Researcher: The target is nucleoside diphosphate kinase: MYEYSLVIIKPDGVQRRLIGEVLQRFERSGFKIHAMRLLIPSRELVEEHYAEHKEKPFFNDVCGYLSGGPCLAFILGGHGAIARIRKMVGATTPCDAEPGTIRGDFAHIPKGDYMIYNIIHASANSEDAARECKLWFGDEVWEYDMPDDVFHGNA

The starting minibinder is: SRRARLERRRAELQLQIIYIKEILLELDEIRRNGDGISPESLDEDEAEQENQKAQFQRQLAEVERELAS

A model of the two together, with the target as the first chain:
């Protein structure tokens, strides 16, 4: 089934100059970009994004972080995209993320004070993906043909 | 300067604590979603992150004490 997923390169990923690396990985894997926006998200947008966590004691801090710096938000499309993208992102805890995943390759600082960088958000499931794509992009989602669509439709 | 280094250290620790809170938030989403990870493994990951957060909070308190003196 062709799926859409919301992906956000968080402020730490943007400020570490990881946009190009992250996009290359997804394009190389055959995903199609259906929307893309560099922004500093409003607090309201971020609170809606994290709305299910509003009762958590750390809600305000997490919202402050994501709305406090530049993010690259984008929609990736592809067959089985939601699970495949999360696999490419890697384990939630960066120390456990496999080499070859985004978090496994980039989420640690090997020396010093054990800096932990999370880098990237990807929609957890199809229900979250539908809500998040609508929240961040509304109807500004672009459908278009790629020459290699026949291969990704069959793979 | 020493004061400038302490202020940078405080900011780094504050940011690290926020990253751990984001990880805890994502672990909660995984638990709700129910896919691929046992509750026991999630409990272990949460405990590890809570312990790391407590360590950073202790270091932050030390830095704040030095800045106040």
């Amino acid at each position: 089934m062709y799926e859409y997923s919301l992906v956000i390169i968080k402020p730490d990923g943007v400020q570490r100059r990881l946009i190009g690396e992250v996009l290359q990985r997804f394009e190389r894997s055959g995903f199609k970009i259906h929307a893309m926006r560099l922004l500093i998200p409003s607090r309201e947008l971020v609170e809606e994004h994290y709305a299910e966590h509003k009762e958590k004691p750390f809600f305000n801090d997490v919202c402050g972080y994501l709305s406090g710096g530049p993010c690259l938000a984008f929609i990736l499309g592809g067959h089985g995209a939601i699970a495949r993208i999360r696999k490419m992102v890697g384990a939630t805890t960066p120390c456990d993320a496999e080499p070859g995943t985004i978090r496994g390759d980039f989420a640690h600082i090997p020396k010093g004070d054990y800096m932990i960088y999370n880098i990237i958000h990807a929609s957890a499931n199809s229900e979250d993906a539908a809500r998040e794509c609508k929240l961040w992009f509304g109807d500004e989602v672009w459908e278009y043909d790629m020459p290699d669509d026949v291969f990704h439709g069959n793979a | 300067s020493r004061r400038a280094r302490l202020e940078r250290r405080r900011a780094e620790l504050q940011l690290q604590i926020i990253y751990i809170k984001e990880i805890l938030l994502e672990l909660d989403e995984i638990r709700r979603n129910g896919d691929g990870i046992s509750p026991e493994s999630l409990d272990e990951d949460e405990a590890e992150q809570e312990n790391q957060k407590a360590q950073f909070q202790r270091q932050l308190a030390e830095v704040e004490r030095e800045l106040a003196s």

Modeller: All structures and changes in binding here are predictions, not measurements.

Researcher: Binder K21, in helix 1, touches target F58 and forms a salt bridge with D61. Hypothetically, would K21M make binding worse or better?

Modeller: Neither, by prediction. Methionine touches both target residues, suggesting the salt bridge is dispensable. Binder Y19 loses its hydrogen bond to target Y65. The start remains the incumbent, our best so far.

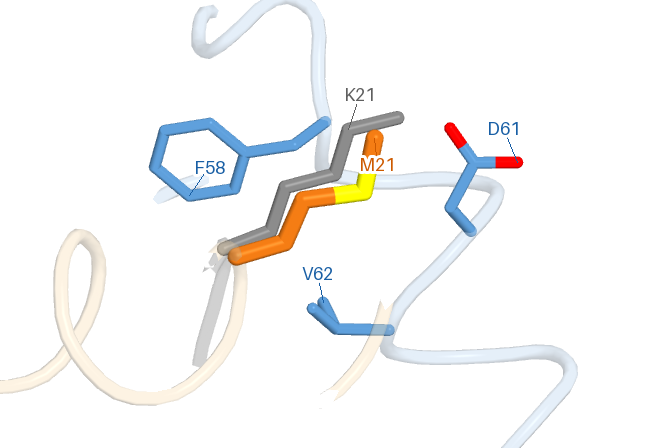
K21M beside target F58 and D61, with the old side chain gray, the new orange and target residues blue. Each close-up shows one of several predicted models, with close polar atoms joined by dashes; the text follows the consensus of the predictions, so the two can differ.

Researcher: Binder E22, in helix 1, pairs with target K10 and lies against V62 and Y65. Would E22L bind better or worse than the incumbent?

Modeller: About the same in the predictions, so E22 stays. Leucine meets target V62, Y65 and N118, and nonpolar contact may offset the lost salt bridge.

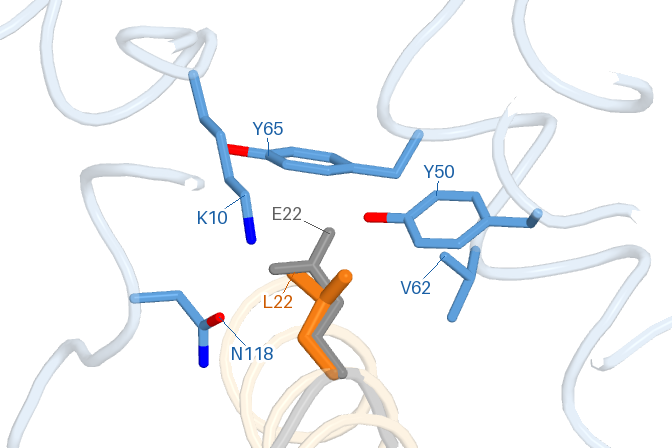
E22L with target K10, V62, Y65 and N118.

Researcher: Binder E26, in helix 1, hydrogen-bonds to target T92 and pairs with R103. Binder F56, in helix 2, grazes target D113 and Y114. True or false: E26D/F56D would outperform the incumbent.

Modeller: False, it is predicted to underperform, with no reliable placement. Aspartate may be too short to reach target R103, or be repelled by D113, but the replacements cannot be judged separately.

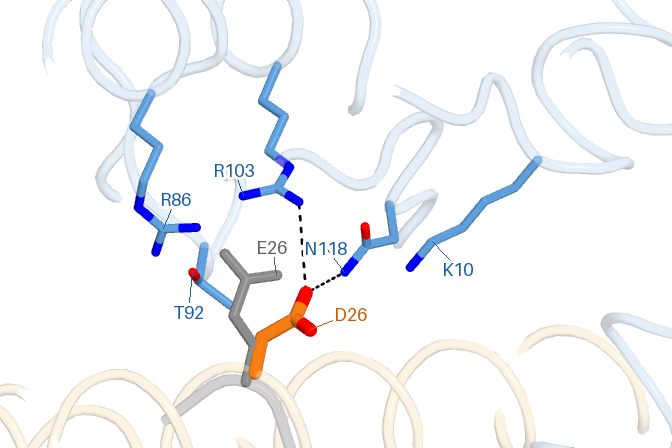
E26D with target T92 and R103.

Researcher: K21A/D28R removes that lysine's contacts with target F58 and D61, plus a helix 1 aspartate that pairs with target K56 near H53 and E52. Gain, loss, or wash?

Modeller: A predicted loss, with uncertain geometry. Giving up both salt bridges and bringing arginine near target K56 could explain it.

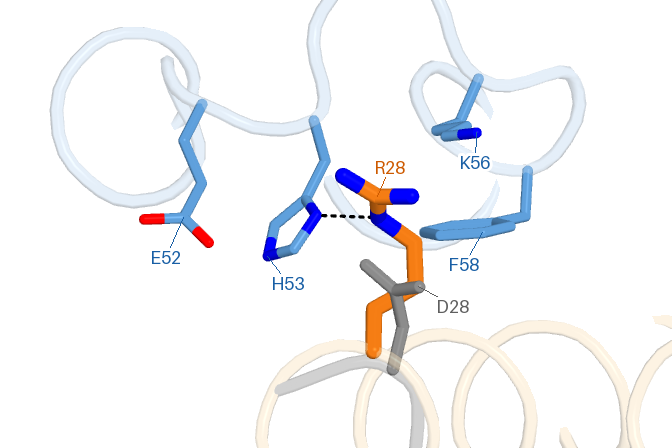
D28R with target E52, H53 and K56.

Researcher: Binder L25, in helix 1, nestles among target Y50, H53, F58 and V62. What would you anticipate from L25F/E26Y, which also replaces the partner of target T92 and R103?

Modeller: A large predicted decline. No dependable pose emerges, so crowding by the rings and loss of the salt bridge are only possible causes.

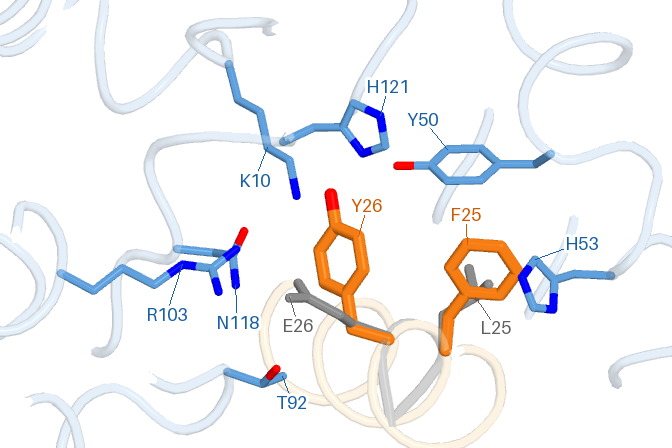
L25F/E26Y laid onto the incumbent's pose, with target Y50, H53, T92 and R103.

Researcher: Binder E29, in helix 1, hydrogen-bonds to target H53 but sits near the like-charged E52. Would E29M make binding worse or better?

Modeller: Neither, as modelled. Methionine touches target A124 instead, while binder L15 and Q16 lose contacts. Relief from repulsion may balance those losses.

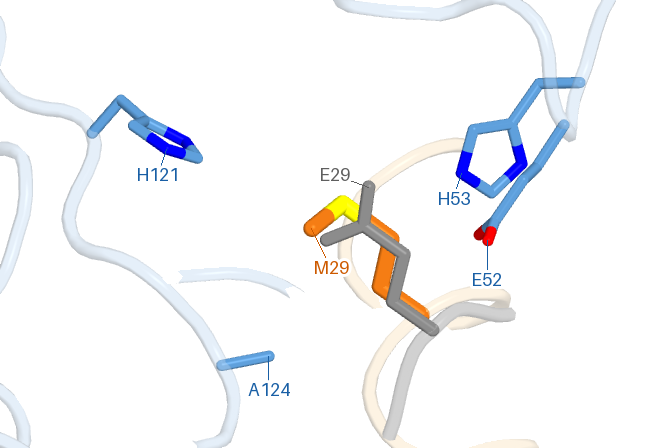
E29M with target E52, H53 and A124.

Researcher: Binder R9, early in helix 1, forms a salt bridge with target D113. Would R9V bind better or worse than the incumbent?

Modeller: Predicted binding is about the same. Valine makes no lasting contact, while binder F56 settles against target Y114. This salt bridge seems to contribute little.

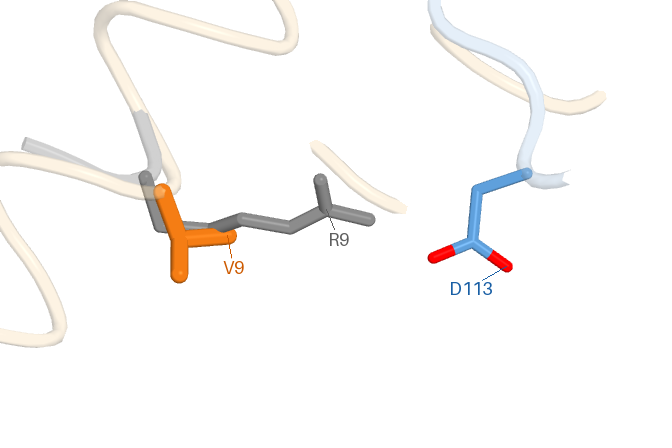
R9V with target D113.

Researcher: True or false: E22W, replacing the glutamate beside target K10, V62 and Y65, would outperform the incumbent.

Modeller: False, it is expected to underperform. Its placement is unresolved, but tryptophan may be too bulky here.

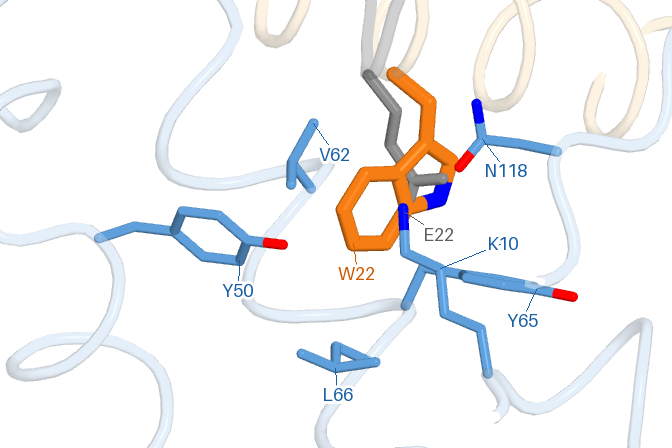
E22W with target K10, V62 and Y65.

Researcher: Quick check on E26Y alone, at the contact with target T92 and R103: gain, loss, or wash?

Modeller: A large predicted loss, without a trustworthy pose. Tyrosine is damaging even without L25F, probably because target R103 favors a compact, negatively charged partner.

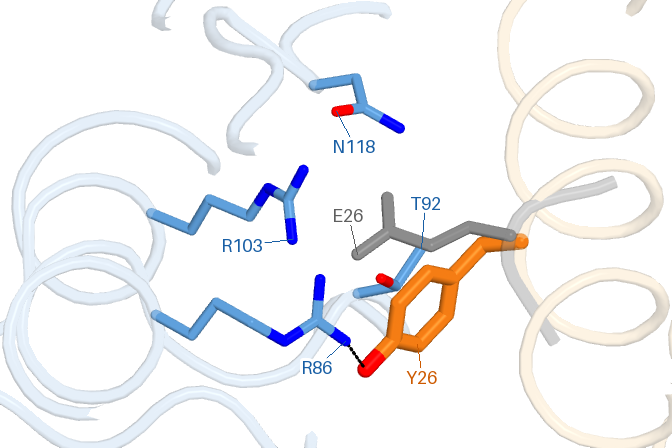
E26Y with target R86, T92 and R103.

Researcher: Binder L15, in helix 1, rests on target Y65, and binder E29 bonds to target H53. What would you anticipate from L15G/E29D?

Modeller: A predicted decline, so the start is still the incumbent. The geometry is unclear. Glycine may loosen the helix and forfeit packing, or aspartate may fall short of target H53.

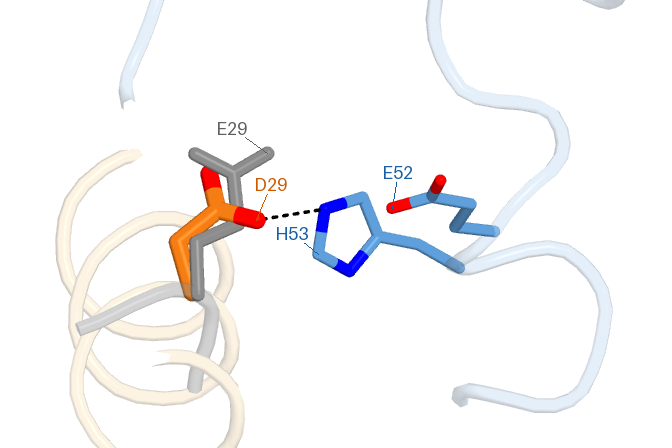
E29D with target E52 and H53.

Researcher: Binder Q16, in helix 1, touches target M115 and I116, hydrogen-bonding to the latter's backbone. Hypothetically, would Q16N make binding worse or better?

Modeller: Better, by prediction, and it becomes the incumbent. Asparagine bonds to the backbones of both target Y114 and I116 while still touching M115. The shorter amide probably fits this loop more closely. Binder N33 also gains a bond to the backbone of target A124.

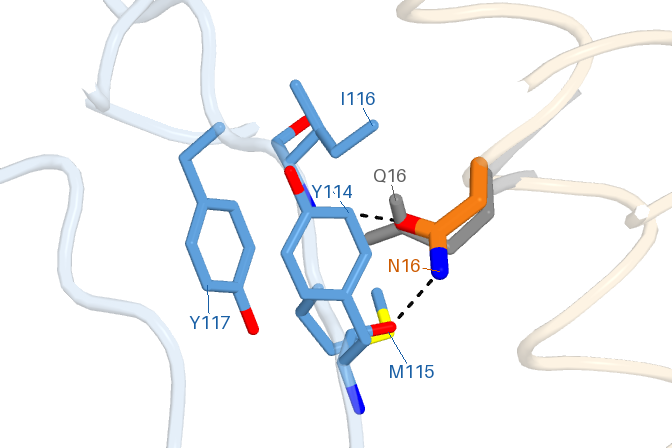
Q16N with target Y114, M115 and I116.

Researcher: Binder Y19, in helix 1, bonds to target Y65 and touches D12, I116 and Y117. Binder L25 now contacts target Y50, H53, K56, F58 and V62. Would Y19N/L25I bind better or worse?

Modeller: Better than the incumbent in the predictions, so both replacements carry forward. Asparagine bonds to the backbone of target I116, and isoleucine keeps leucine's neighbors except K56. Binder E22 gains a bond to target Y50. Backbone recognition may be the benefit, though neither replacement is isolated.

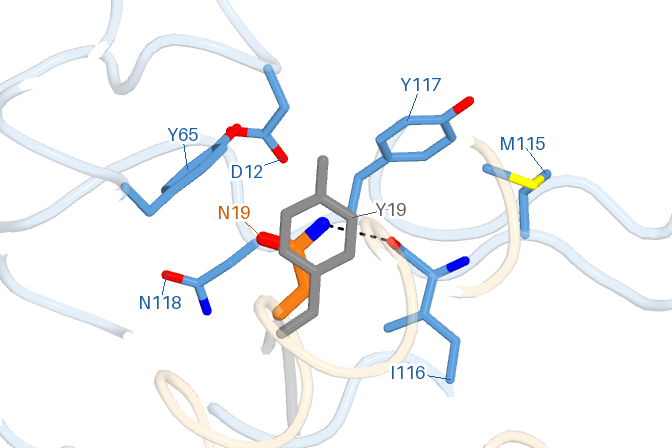
Y19N with target D12, Y65, I116 and Y117.

Researcher: In helix 1, binder I18 touches target D61, V62 and Y65, and binder I20 touches target I116. True or false: I18F/I20W would outperform the incumbent.

Modeller: False, predicted binding is far worse, with no convincing arrangement. Either ring, or both, might keep the helix from seating.

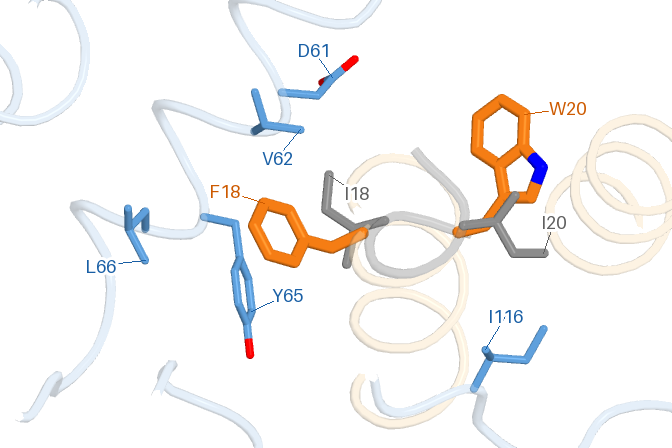
I18F/I20W with target D61, V62, Y65 and I116.

Researcher: I18V/Q49H shortens that same I18 and replaces a helix 2 glutamine lying against target T93. Gain, loss, or wash?

Modeller: A predicted wash, so neither is kept. Valine retains only target Y65, and histidine still meets T93. Those contacts may suffice.

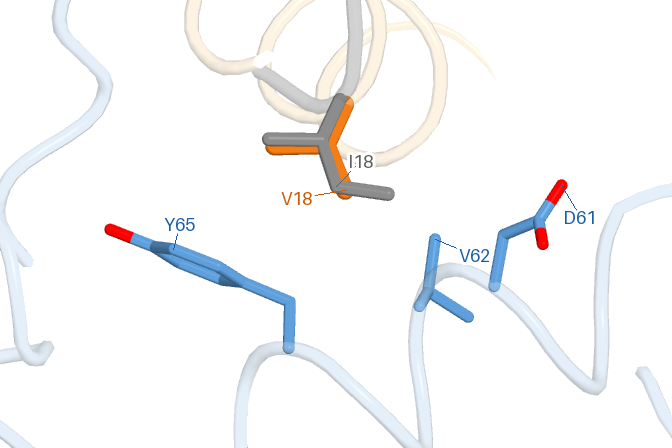
I18V with target D61, V62 and Y65.

Researcher: Binder K21 still pairs with target D61, and binder E29 bonds to target H53. What would you anticipate from K21Q/E29R?

Modeller: A predicted decline. Glutamine keeps only target F58, and arginine bonds to target H121. Binder E26 loses its bonds to target T92 and R103, an indirect cost that may explain the result.

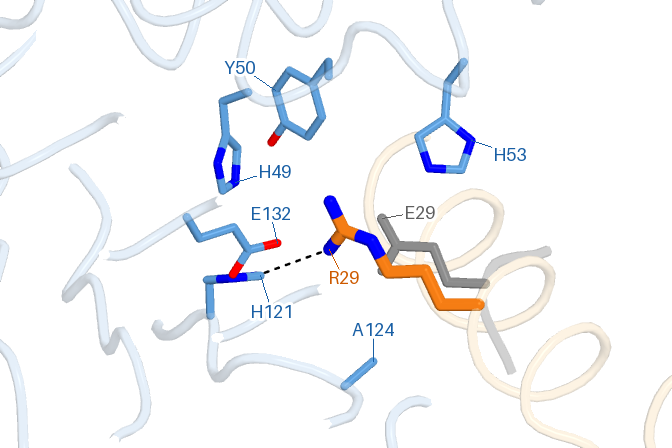
E29R with target H53 and H121.

Researcher: Binder E12, in helix 1, leans on target M115. Would E12Y make binding worse or better?

Modeller: Far worse, as modelled. Tyrosine gives up target M115 and only brushes Y114, while binder E22 loses its bond to target Y50. These changes hardly explain so large a drop.

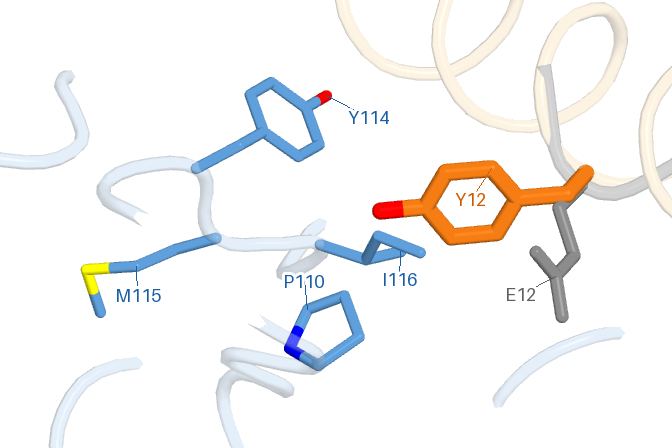
E12Y with target Y114 and M115.

Researcher: Binder N16 bonds to the backbones of target Y114 and I116. Would N16W bind better or worse than the incumbent?

Modeller: Worse, by prediction. Tryptophan touches target Y114, M115 and I116 without those bonds, and binder E12 loses target M115. Bulk apparently cannot substitute for well-placed hydrogen bonds.

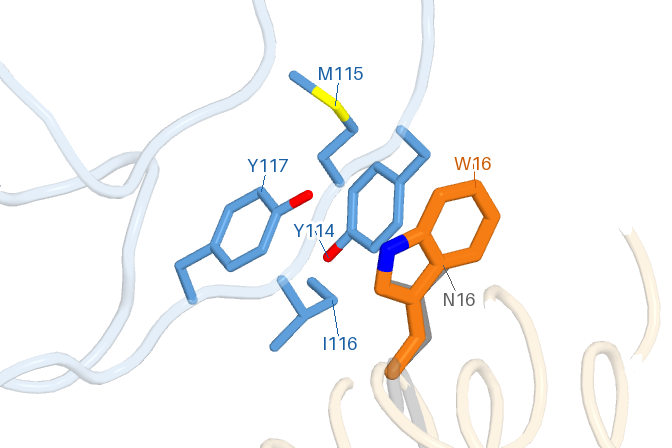
N16W with target Y114, M115 and I116.

Researcher: Binder E22 now bonds to target Y50, besides pairing with K10 and touching V62 and Y65. True or false: E22L would outperform this incumbent.

Modeller: True, it is predicted to, and it is kept. Leucine lies against target V62, Y65 and L66, a hydrophobic patch. The same replacement only ties in the starting design, so the intervening changes may help it sit more snugly.

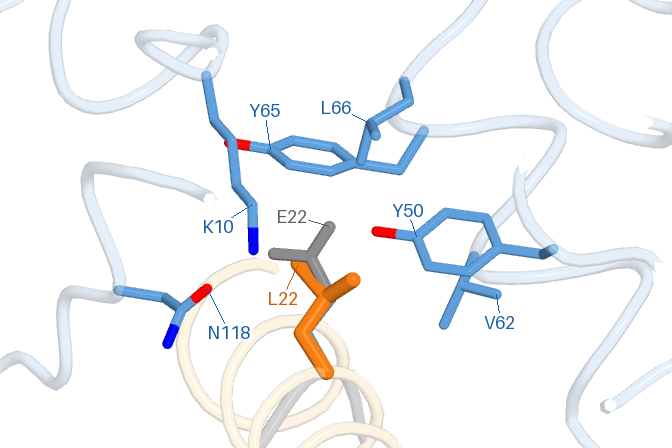
E22L with target V62, Y65 and L66.

Researcher: Which variant is best overall?

Modeller: Q16N/Y19N/E22L/L25I has a confidently modelled interface and is predicted to bind far better than the start: SRRARLERRRAELQLNIINIKLILIELDEIRRNGDGISPESLDEDEAEQENQKAQFQRQLAEVERELAS

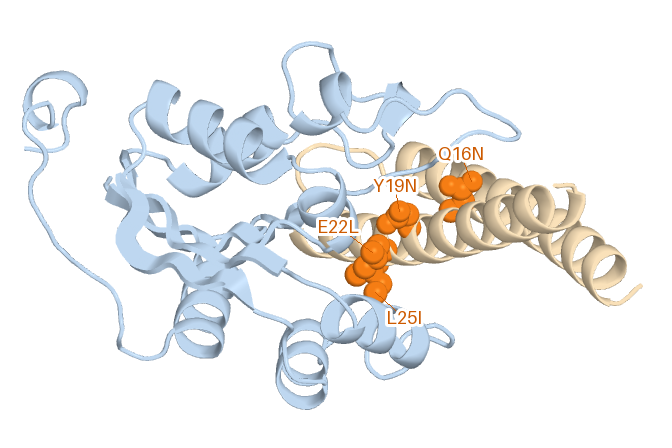
The final complex, with the target pale blue, the binder pale orange and the Q16N/Y19N/E22L/L25I side chains as orange spheres.

Researcher: What does this target want from a binder?

Modeller: The predictions favor an interface carried by helix 1. Short amides at binder 16 and 19 suit the target backbone around Y114 and I116. Aliphatic side chains at binder 22 and 25 suit the surface formed by target F58, V62, Y65 and L66, although leucine's advantage at 22 depends on context, and the evidence for 19 and 25 is joint. They also favor keeping binder E26 against target T92 and R103, and binder E12 against target M115.

Binder 9, 21 and 29 each tolerate a nonpolar replacement without gain. The predictions disfavor the aromatic replacements at binder 12, 16, 22 and 26, the pair of rings at 18 and 20, and combinations that put glycine at 15 or reverse the charge at 28 or 29.